Side-chain swaps in a minibinder for a peptidase S24/S26 domain protein

The target is a peptidase S24/S26A/S26B/S26C domain-containing protein from an Alphaproteobacteria bacterium.

Target sequence: MLPAGADGALAFPAPLLRRITAAPADGLRLITISGDSMAPTLEHGDMVMVDTNRTSPSPPGIFVLDDGVGLVAKLVDAIPNTAPRMLRLSSDNPAYSNYQRRIDEVRVIGRVVWFARSL

Starting binder sequence: SEEIEKLAKVELPAFDEEKDGTKPEKIGTATLYRVKEDGKTYLQLELLELIPDENTDLENLDEFVYIPIDN

Predicted complex (target, then binder):
Amino acid sequence: MLPAGADGALAFPAPLLRRITAAPADGLRLITISGDSMAPTLEHGDMVMVDTNRTSPSPPGIFVLDDGVGLVAKLVDAIPNTAPRMLRLSSDNPAYSNYQRRIDEVRVIGRVVWFARSL
Amino acid sequence: SEEIEKLAKVELPAFDEEKDGTKPEKIGTATLYRVKEDGKTYLQLELLELIPDENTDLENLDEFVYIPIDN
Repeated sequence: MLPAGADGALAFPAPLLRRITAAPADGLRLITISGDSMAPTLEHGDMVMVDTNRTSPSPPGIFVLDDGVGLVAKLVDAIPNTAPRMLRLSSDNPAYSNYQRRIDEVRVIGRVVWFARSL
Repeated sequence: SEEIEKLAKVELPAFDEEKDGTKPEKIGTATLYRVKEDGKTYLQLELLELIPDENTDLENLDEFVYIPIDN
């Protein structure tokens, strides 16, 4: 019997989800990545799992951000001892420049904990 | 009233922030299915291989957690 909200969802065997993350399931979301700034680590069209309760940029990691145009993935690190708080945003794809933003200039959706890719 | 369609075999990488949280490691493989049941459509993973860690409980492989897909 399907729970409410199963339509448009991905069903994980419970042991798999627990192997991926200790985070509560109700804060997890699956998001399709747009763009190639994190190639080859994440490719355009990859489905990623995001922990939306973990929006702090420390420790460094891959986060999904809303940059005003769309949802993008970046390597995000907090720059220590700044006022206002600054983030360093980096790309695995060398075609993209690194840059800095104040934390209030971006909307951090959450930390990427998993992704799926067809074999 | 239930329809199941095999879509793909998928690799299951995950990020481990205790190591290098920016480099994924394979944690298993699965078959991806589309399931249509009682007018609802969802995707489902069936494990083929899971590489456990010290906290992995391999009981209850037939229990599922549904994670919403945002578009």

All structures here are predicted, and each effect comes from comparing computed interfaces rather than from measurement.

The first variant changes binder Lys40 to Gln and Tyr42 to Glu. Both original residues lie against target Leu2, with the lysine also reaching target Asp7 and the tyrosine target Ala11. Predicted binding is about the same, and the starting design remains the incumbent, the best so far. Gln40 finds no steady partner and Glu42 only grazes Ala11, which suggests that these side-chain contacts near the target's N-terminus contribute little.

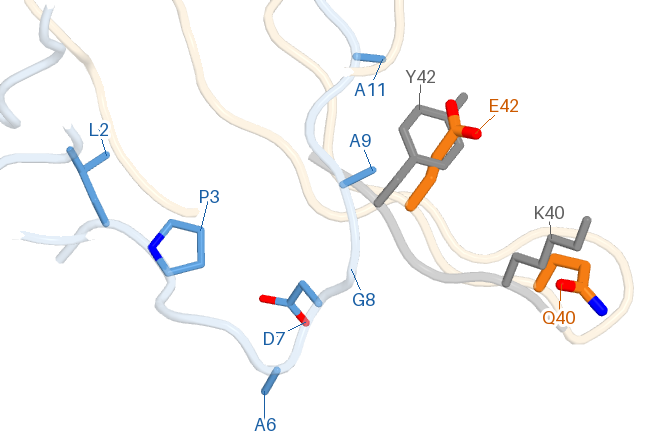
Lys40 to Gln and Tyr42 to Glu near target Leu2, Asp7 and Ala11, with old side chains gray, new ones orange and target residues blue. Dashes in these pictures mark polar contacts in a single prediction; the description keeps to bonds found in a majority of the models.

Binder Ala8, which sits on the first strand and just brushes target Ser118, is swapped to Val. Computed binding goes up, and this variant becomes the incumbent. Valine rests against Ser118, while binder Pro13 loses a backbone hydrogen bond to target Trp114. The likely benefit is a slightly larger side chain that reaches the target and, being β-branched, suits a strand.

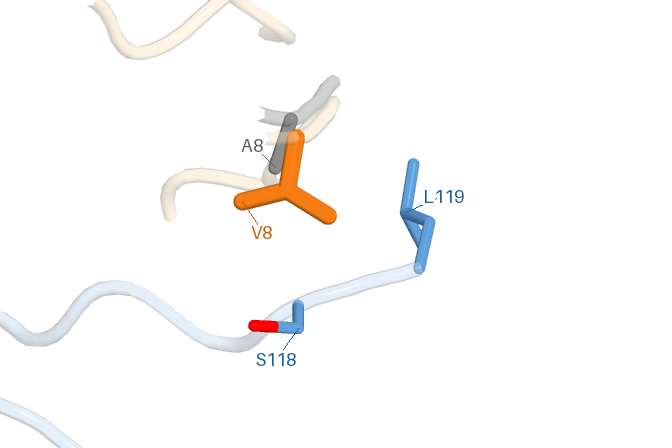
Ala8 to Val beside target Ser118 and Leu119.

Glu17 to Tyr alters a binder loop residue that forms salt bridges with target Arg54 and Arg111 and touches Pro59. The predicted effect is neutral, so the glutamate stays. Tyrosine lies against both arginines, and contact with its ring may compensate for the lost charge pairing.

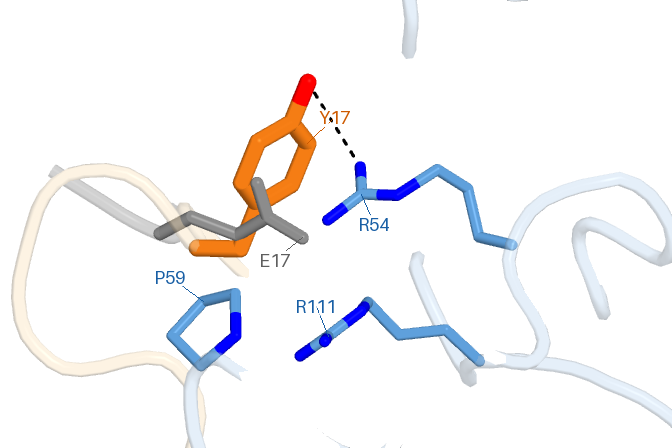
Glu17 to Tyr with target Arg54, Pro59 and Arg111.

Another variant combines Glu17 to Lys, at that same arginine-facing position, with Leu43 to Gly. Binder Leu43, on the third strand, makes backbone hydrogen bonds to target Ala9 and Ala11 and side-chain contact with Leu10. The variant is a poorer predicted binder and is dropped. Gly43 keeps the hydrogen bonds but loses Leu10, while Lys17 leaves the arginines and only skims target Arg18 through Thr21. Either the reversed charge or the missing hydrophobic side chain could be responsible.

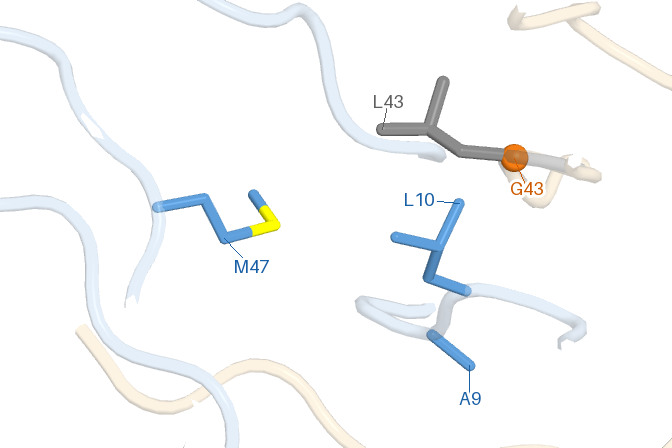
Leu43 to Gly near target Ala9, Leu10 and Met47.

Leu43 to Val comes paired with Lys9 to Leu. Binder Leu43 covers target Leu10, and binder Lys9 lies along target Leu119, hydrogen-bonded backbone to backbone. Predicted binding is weaker, and the incumbent stands. Both new residues keep their predecessors' partners, but binder Leu45 loses target Trp114 and binder Asp70 loses side contact with target Arg29. The shorter valine may fill its space less well, though the two swaps cannot be separated.

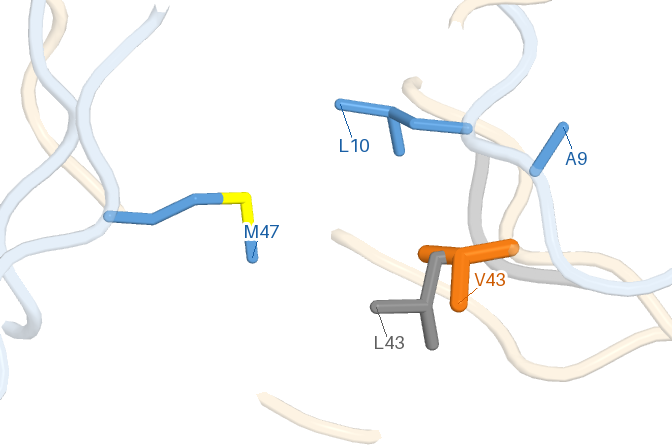
Leu43 to Val near target Ala9, Leu10 and Met47.

In a binder loop, Leu61 touches Pro15 of a target helix. With Leu61 to Phe, computed binding hardly moves, and leucine is retained. The ring meets the same proline and nothing new, so the extra bulk seems to have no use here.

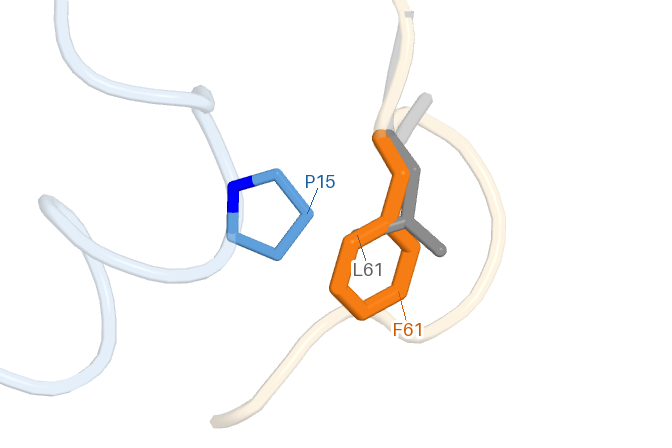
Leu61 to Phe against target Pro15.

Pro13 to Asn and Leu50 to Phe are made together. Binder Pro13 rests on target Phe115 and shares a backbone hydrogen bond with it, while binder Leu50 touches target Arg19. The variant is predicted to bind better and takes over as the incumbent, carrying Val8 with it. Asn13 keeps the proline's contacts, whereas Phe50 spreads across Pro15, Leu16 and Arg19 of the target helix. Binder Ile27 also gains target Leu16, and salt bridges form from binder Glu25 to target Arg19 and from binder Arg34 to target Asp7. Broader coverage of the helix is a plausible cause, but replacing proline may also ease strand geometry, and neither swap is tested alone.

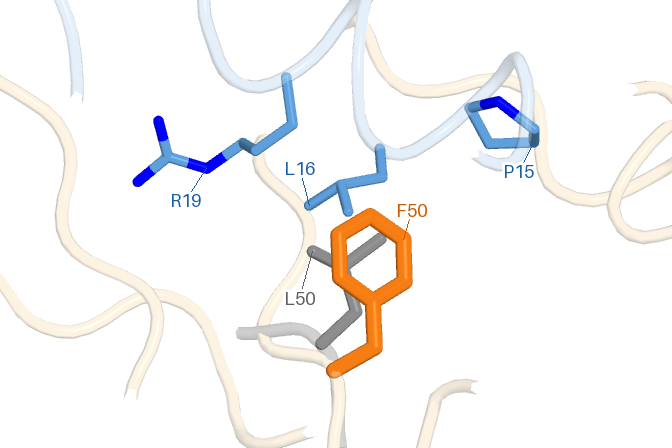
Leu50 to Phe beside target Pro15, Leu16 and Arg19.

The next variant has Glu25 to Arg and Glu63 to Asp. Binder Glu25 is the salt-bridge partner of target Arg19, and binder Glu63 makes a backbone hydrogen bond to target Ala14. Computed binding goes down, and both swaps are discarded. Asp63 preserves the hydrogen bond and adds contact with Ala14, but Arg25 puts a positive charge close to Arg19. Repulsion in place of attraction is the likelier explanation, although it is not isolated.

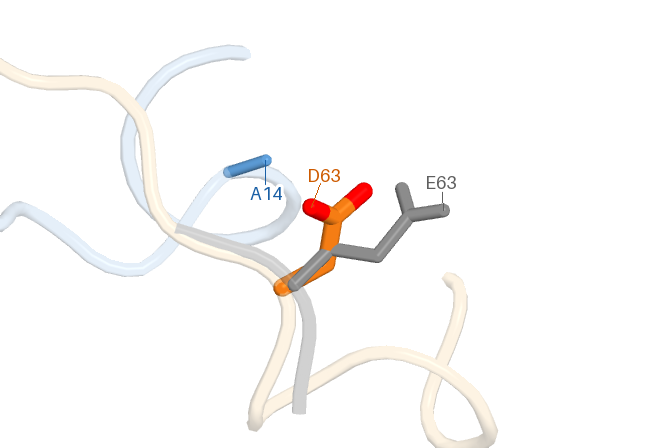
Glu63 to Asp next to target Ala14.

Binder Asn13, which touches target Phe115 and hydrogen-bonds to its backbone, is swapped to Phe. Predicted binding is essentially unchanged, and asparagine stays. Phenylalanine makes the same contacts. Since a small polar residue and a large aromatic one fare alike, backbone pairing probably matters more here than the side chain.

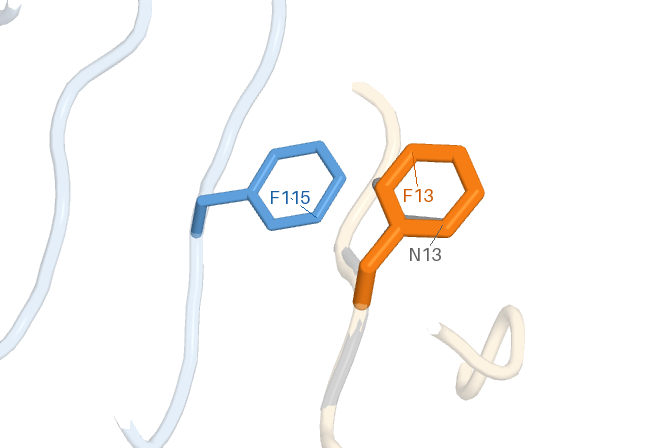
Asn13 to Phe against target Phe115.

Glu11 to Tyr is combined with Ile69 to Asp. Binder Glu11 pairs with the backbone of target Arg117 and touches Leu119; binder Ile69 pairs with the backbone of target Gly8 and lies against Gly8, Ala9 and Leu30. The predicted effect is negative, so the incumbent is kept. Tyr11 retains the glutamate's contacts, while Asp69 loses Ala9, and several binder contacts with target Asp7 disappear. A carboxylate beside nonpolar residues is costly to strip of water, which makes Asp69 the more likely cause.

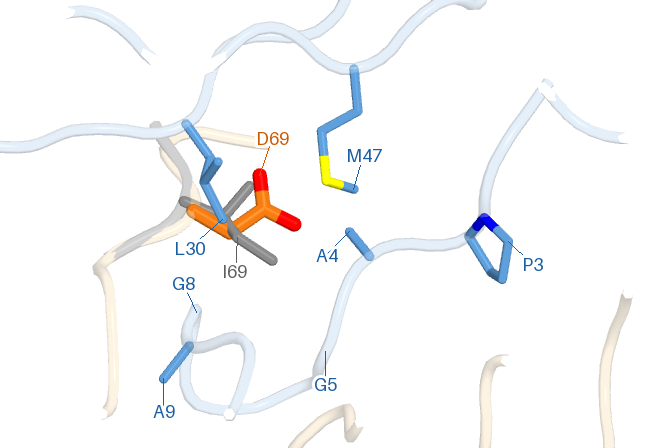
Ile69 to Asp among target Gly8, Ala9, Leu30 and Met47.

Ile27 to Val shortens a side chain on the binder's second strand that reaches target Leu16 and Arg19. The variant is predicted to bind about as well and is not adopted. Valine keeps Arg19 and gives up Leu16, a loss that may be tolerable because binder Phe50 and Leu12 also cover that leucine.

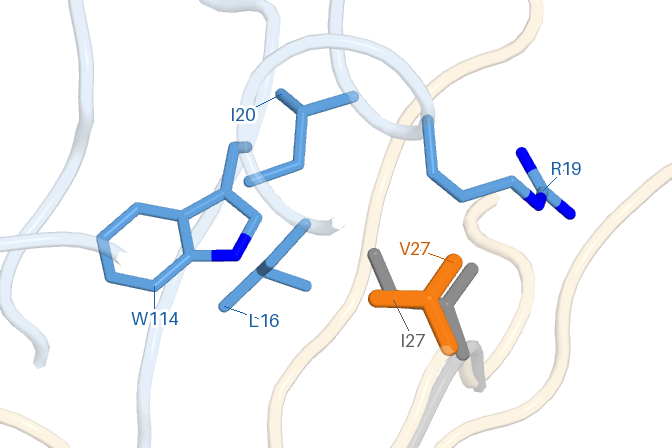
Ile27 to Val near target Leu16, Arg19, Ile20 and Trp114.

Phe64 to Tyr and Pro68 to Ala both fall on the binder's fourth strand. Phe64 lies over target Ala11, Phe12 and Pro13, and Pro68 touches target Arg29 and hydrogen-bonds to the backbone of Leu30. Computed binding holds level, leaving the incumbent in place. The replacements keep all these contacts, so neither the added hydroxyl nor the loss of the proline ring appears to disturb the pairing.

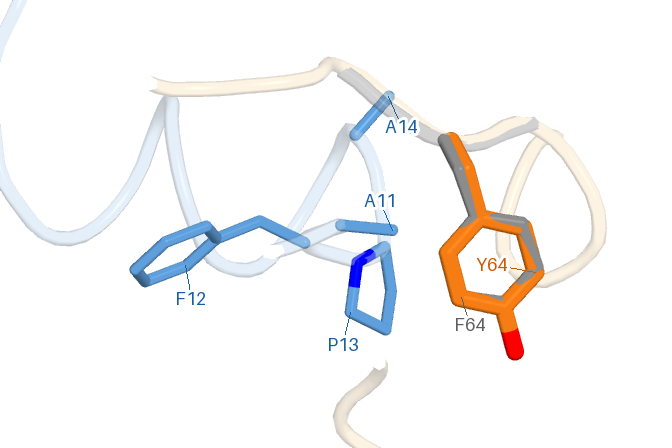
Phe64 to Tyr over target Ala11, Phe12 and Pro13.

One variant joins Lys9 to Tyr with Asn60 to His. Binder Lys9 runs alongside target Leu119, and binder Asn60 is only on the fringe of target Ala14 and Pro15. Predicted binding is neither stronger nor weaker, and neither swap is kept. Tyr9 preserves the backbone bond and side contact with Leu119, and His60 stays peripheral. Position 9 apparently does not need a positive charge.

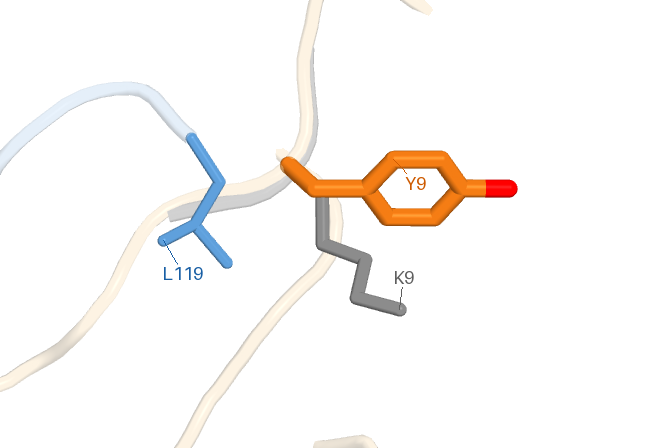
Lys9 to Tyr alongside target Leu119.

Thr22 to Trp enlarges a binder loop residue that touches target Gly61 and Leu75. The predicted effect is negligible, so threonine remains. Tryptophan keeps Leu75 and exchanges Gly61 for Ile62, perhaps trading one modest contact for another.

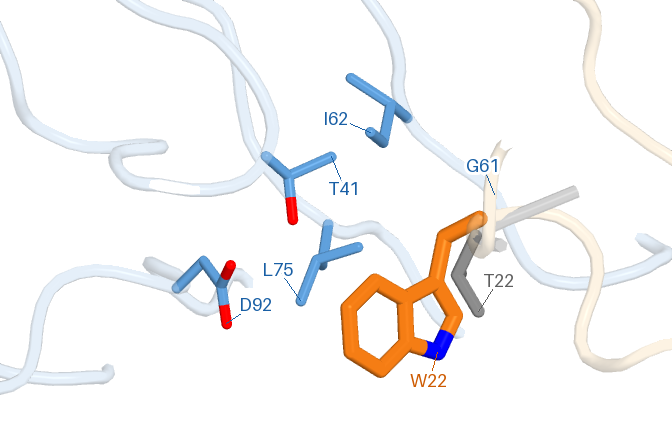
Thr22 to Trp near target Gly61, Ile62 and Leu75.

Leu12 to Trp and Leu43 to Tyr introduce aromatic rings together. Binder Leu12 sits against target Leu16 and Trp114, and binder Leu43 now touches target Asp7 as well as Leu10. This variant is predicted to bind worse and is set aside. Trp12 keeps its partners, and Tyr43 keeps Leu10 and the backbone bonds but loses Asp7. Binder Ile27 also loses target Leu16, and the salt bridge from binder Arg34 goes. Crowding at either site is possible, though the contacts do not settle the cause.

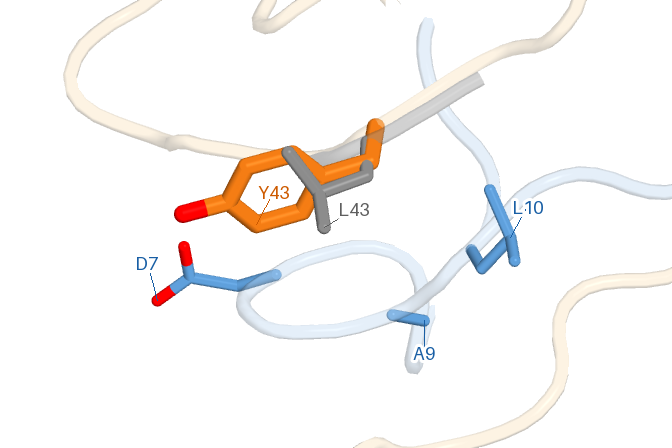
Leu43 to Tyr near target Asp7, Ala9 and Leu10.

Arg34 to Lys accompanies Gln44 to Phe. Binder Arg34 forms the salt bridge with target Asp7, and binder Gln44 touches target Ala11. Computed binding stays much the same, as does the incumbent. Lys34 has no lasting target contact, and Phe44 merely brushes Leu10 and Ala11. Binder Lys40 picks up Asp7, suggesting that this aspartate can change partners at little cost.

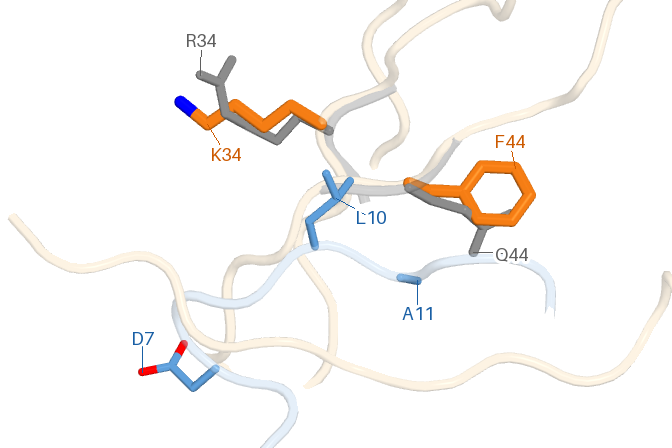
Arg34 to Lys and Gln44 to Phe near target Asp7, Leu10 and Ala11.

Binder Glu11, bonded to the backbone of target Arg117 and touching Leu119, is swapped to Trp. The variant is a comparable predicted binder and is not carried forward. Tryptophan adds contact with Arg117, while several binder contacts with target Asp7 lapse. Tolerance of so large a ring here supports the inference that Asp69, more than Tyr11, caused the earlier decline.

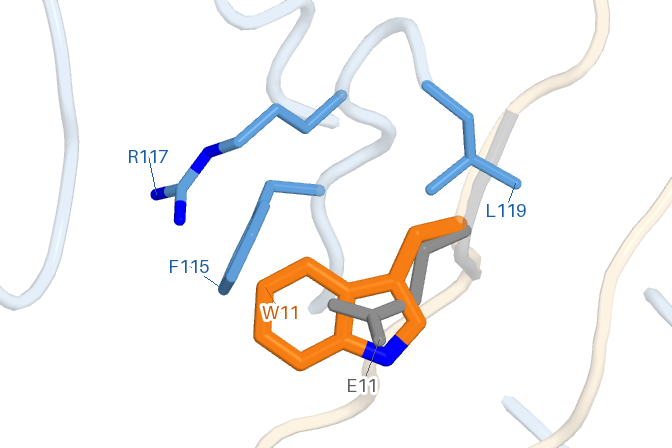
Glu11 to Trp beside target Phe115, Arg117 and Leu119.

Lys19 to Arg changes a binder loop residue with no consistent target contact. Predicted binding shows no real change, and lysine is kept. Arginine likewise finds no partner, as might be expected of a like-for-like swap away from the interface.

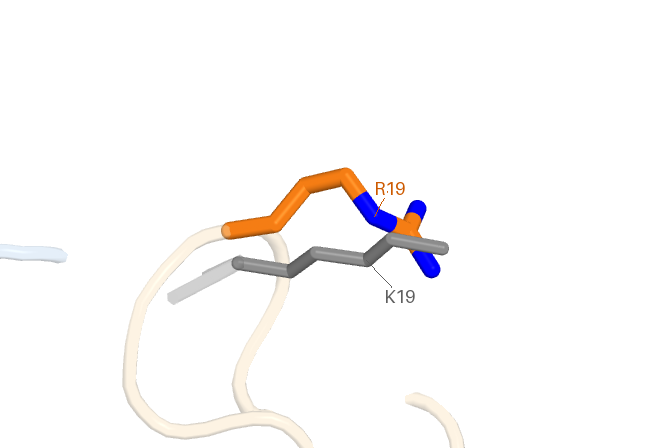
Lys19 to Arg, with no target residue close enough to be drawn.

Binder Thr41, on the third strand, touches target Asp7. With Thr41 to Leu, predicted binding is weaker, and the swap is rejected. Leu41 meets target Pro3 and Leu10 and makes backbone bonds to Ala9 and Ala11, the partners of binder Leu43 in the incumbent. Meanwhile binder Leu12 and Ile27 lose target Leu16, and binder Glu25 loses its salt bridge to target Arg19. The strand pairing appears to slip, so that a local hydrophobic gain costs contacts with the helix.

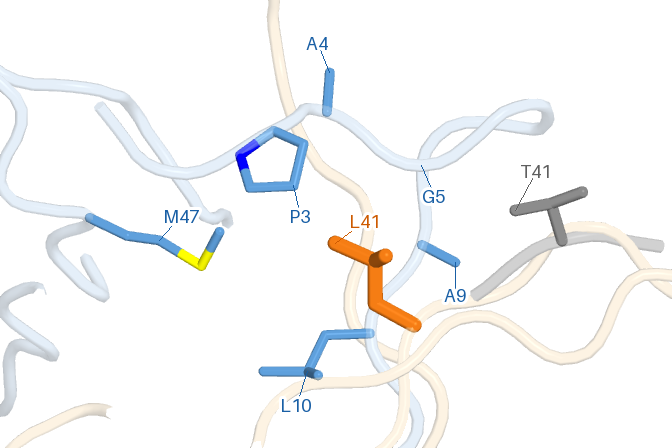
Thr41 to Leu near target Pro3, Ala9 and Leu10, with the old binder laid onto the new pose.

The best design overall carries Ala8 to Val, Pro13 to Asn and Leu50 to Phe. It is a far better predicted binder than the starting design, and its interface is modelled with confidence.

Final binder sequence: SEEIEKLVKVELNAFDEEKDGTKPEKIGTATLYRVKEDGKTYLQLELLEFIPDENTDLENLDEFVYIPIDN

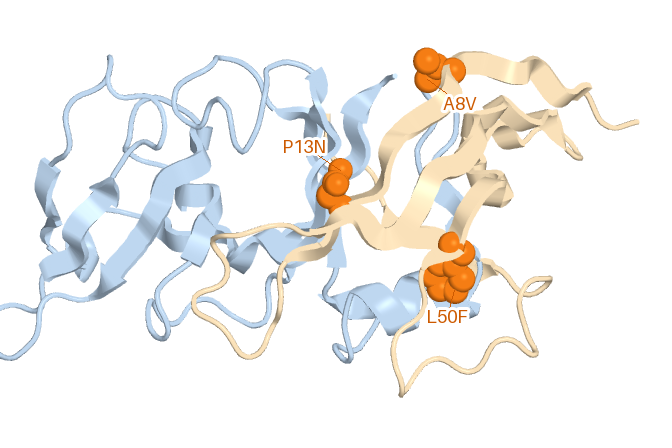
The whole final complex, with the target pale blue, the binder pale orange and side chains that differ from the start as orange spheres.

The predictions favor a binder built on backbone pairing. Binder positions 9, 11, 13 and 15 pair with the target's C-terminal stretch from Leu119 back to Val113, while positions 43 and 45 and the run from 63 to 69 flank target Gly8 through Ala14. Positions 9, 11 and 13 accept polar or aromatic side chains. Valine is favored over alanine at 8, although its contact with target Ser118 is not steady in the final model. Binder Phe15, Leu45 and Ile67 make broad hydrophobic contacts, but their requirements remain untested.

At the target helix, the predictions favor phenylalanine at binder position 50 over Pro15, Leu16 and Arg19, with an acidic residue at 25 facing Arg19. They also favor keeping leucine at binder positions 12 and 43 and isoleucine at 69, though all these preferences come from paired swaps. Things to avoid are a positive charge facing the target's arginines, a carboxylate at 69, a smaller or aromatic residue at 43, and leucine at 41, which seems to shift the strand pairing. Extra bulk at binder loop positions 22 and 61 brings no predicted gain.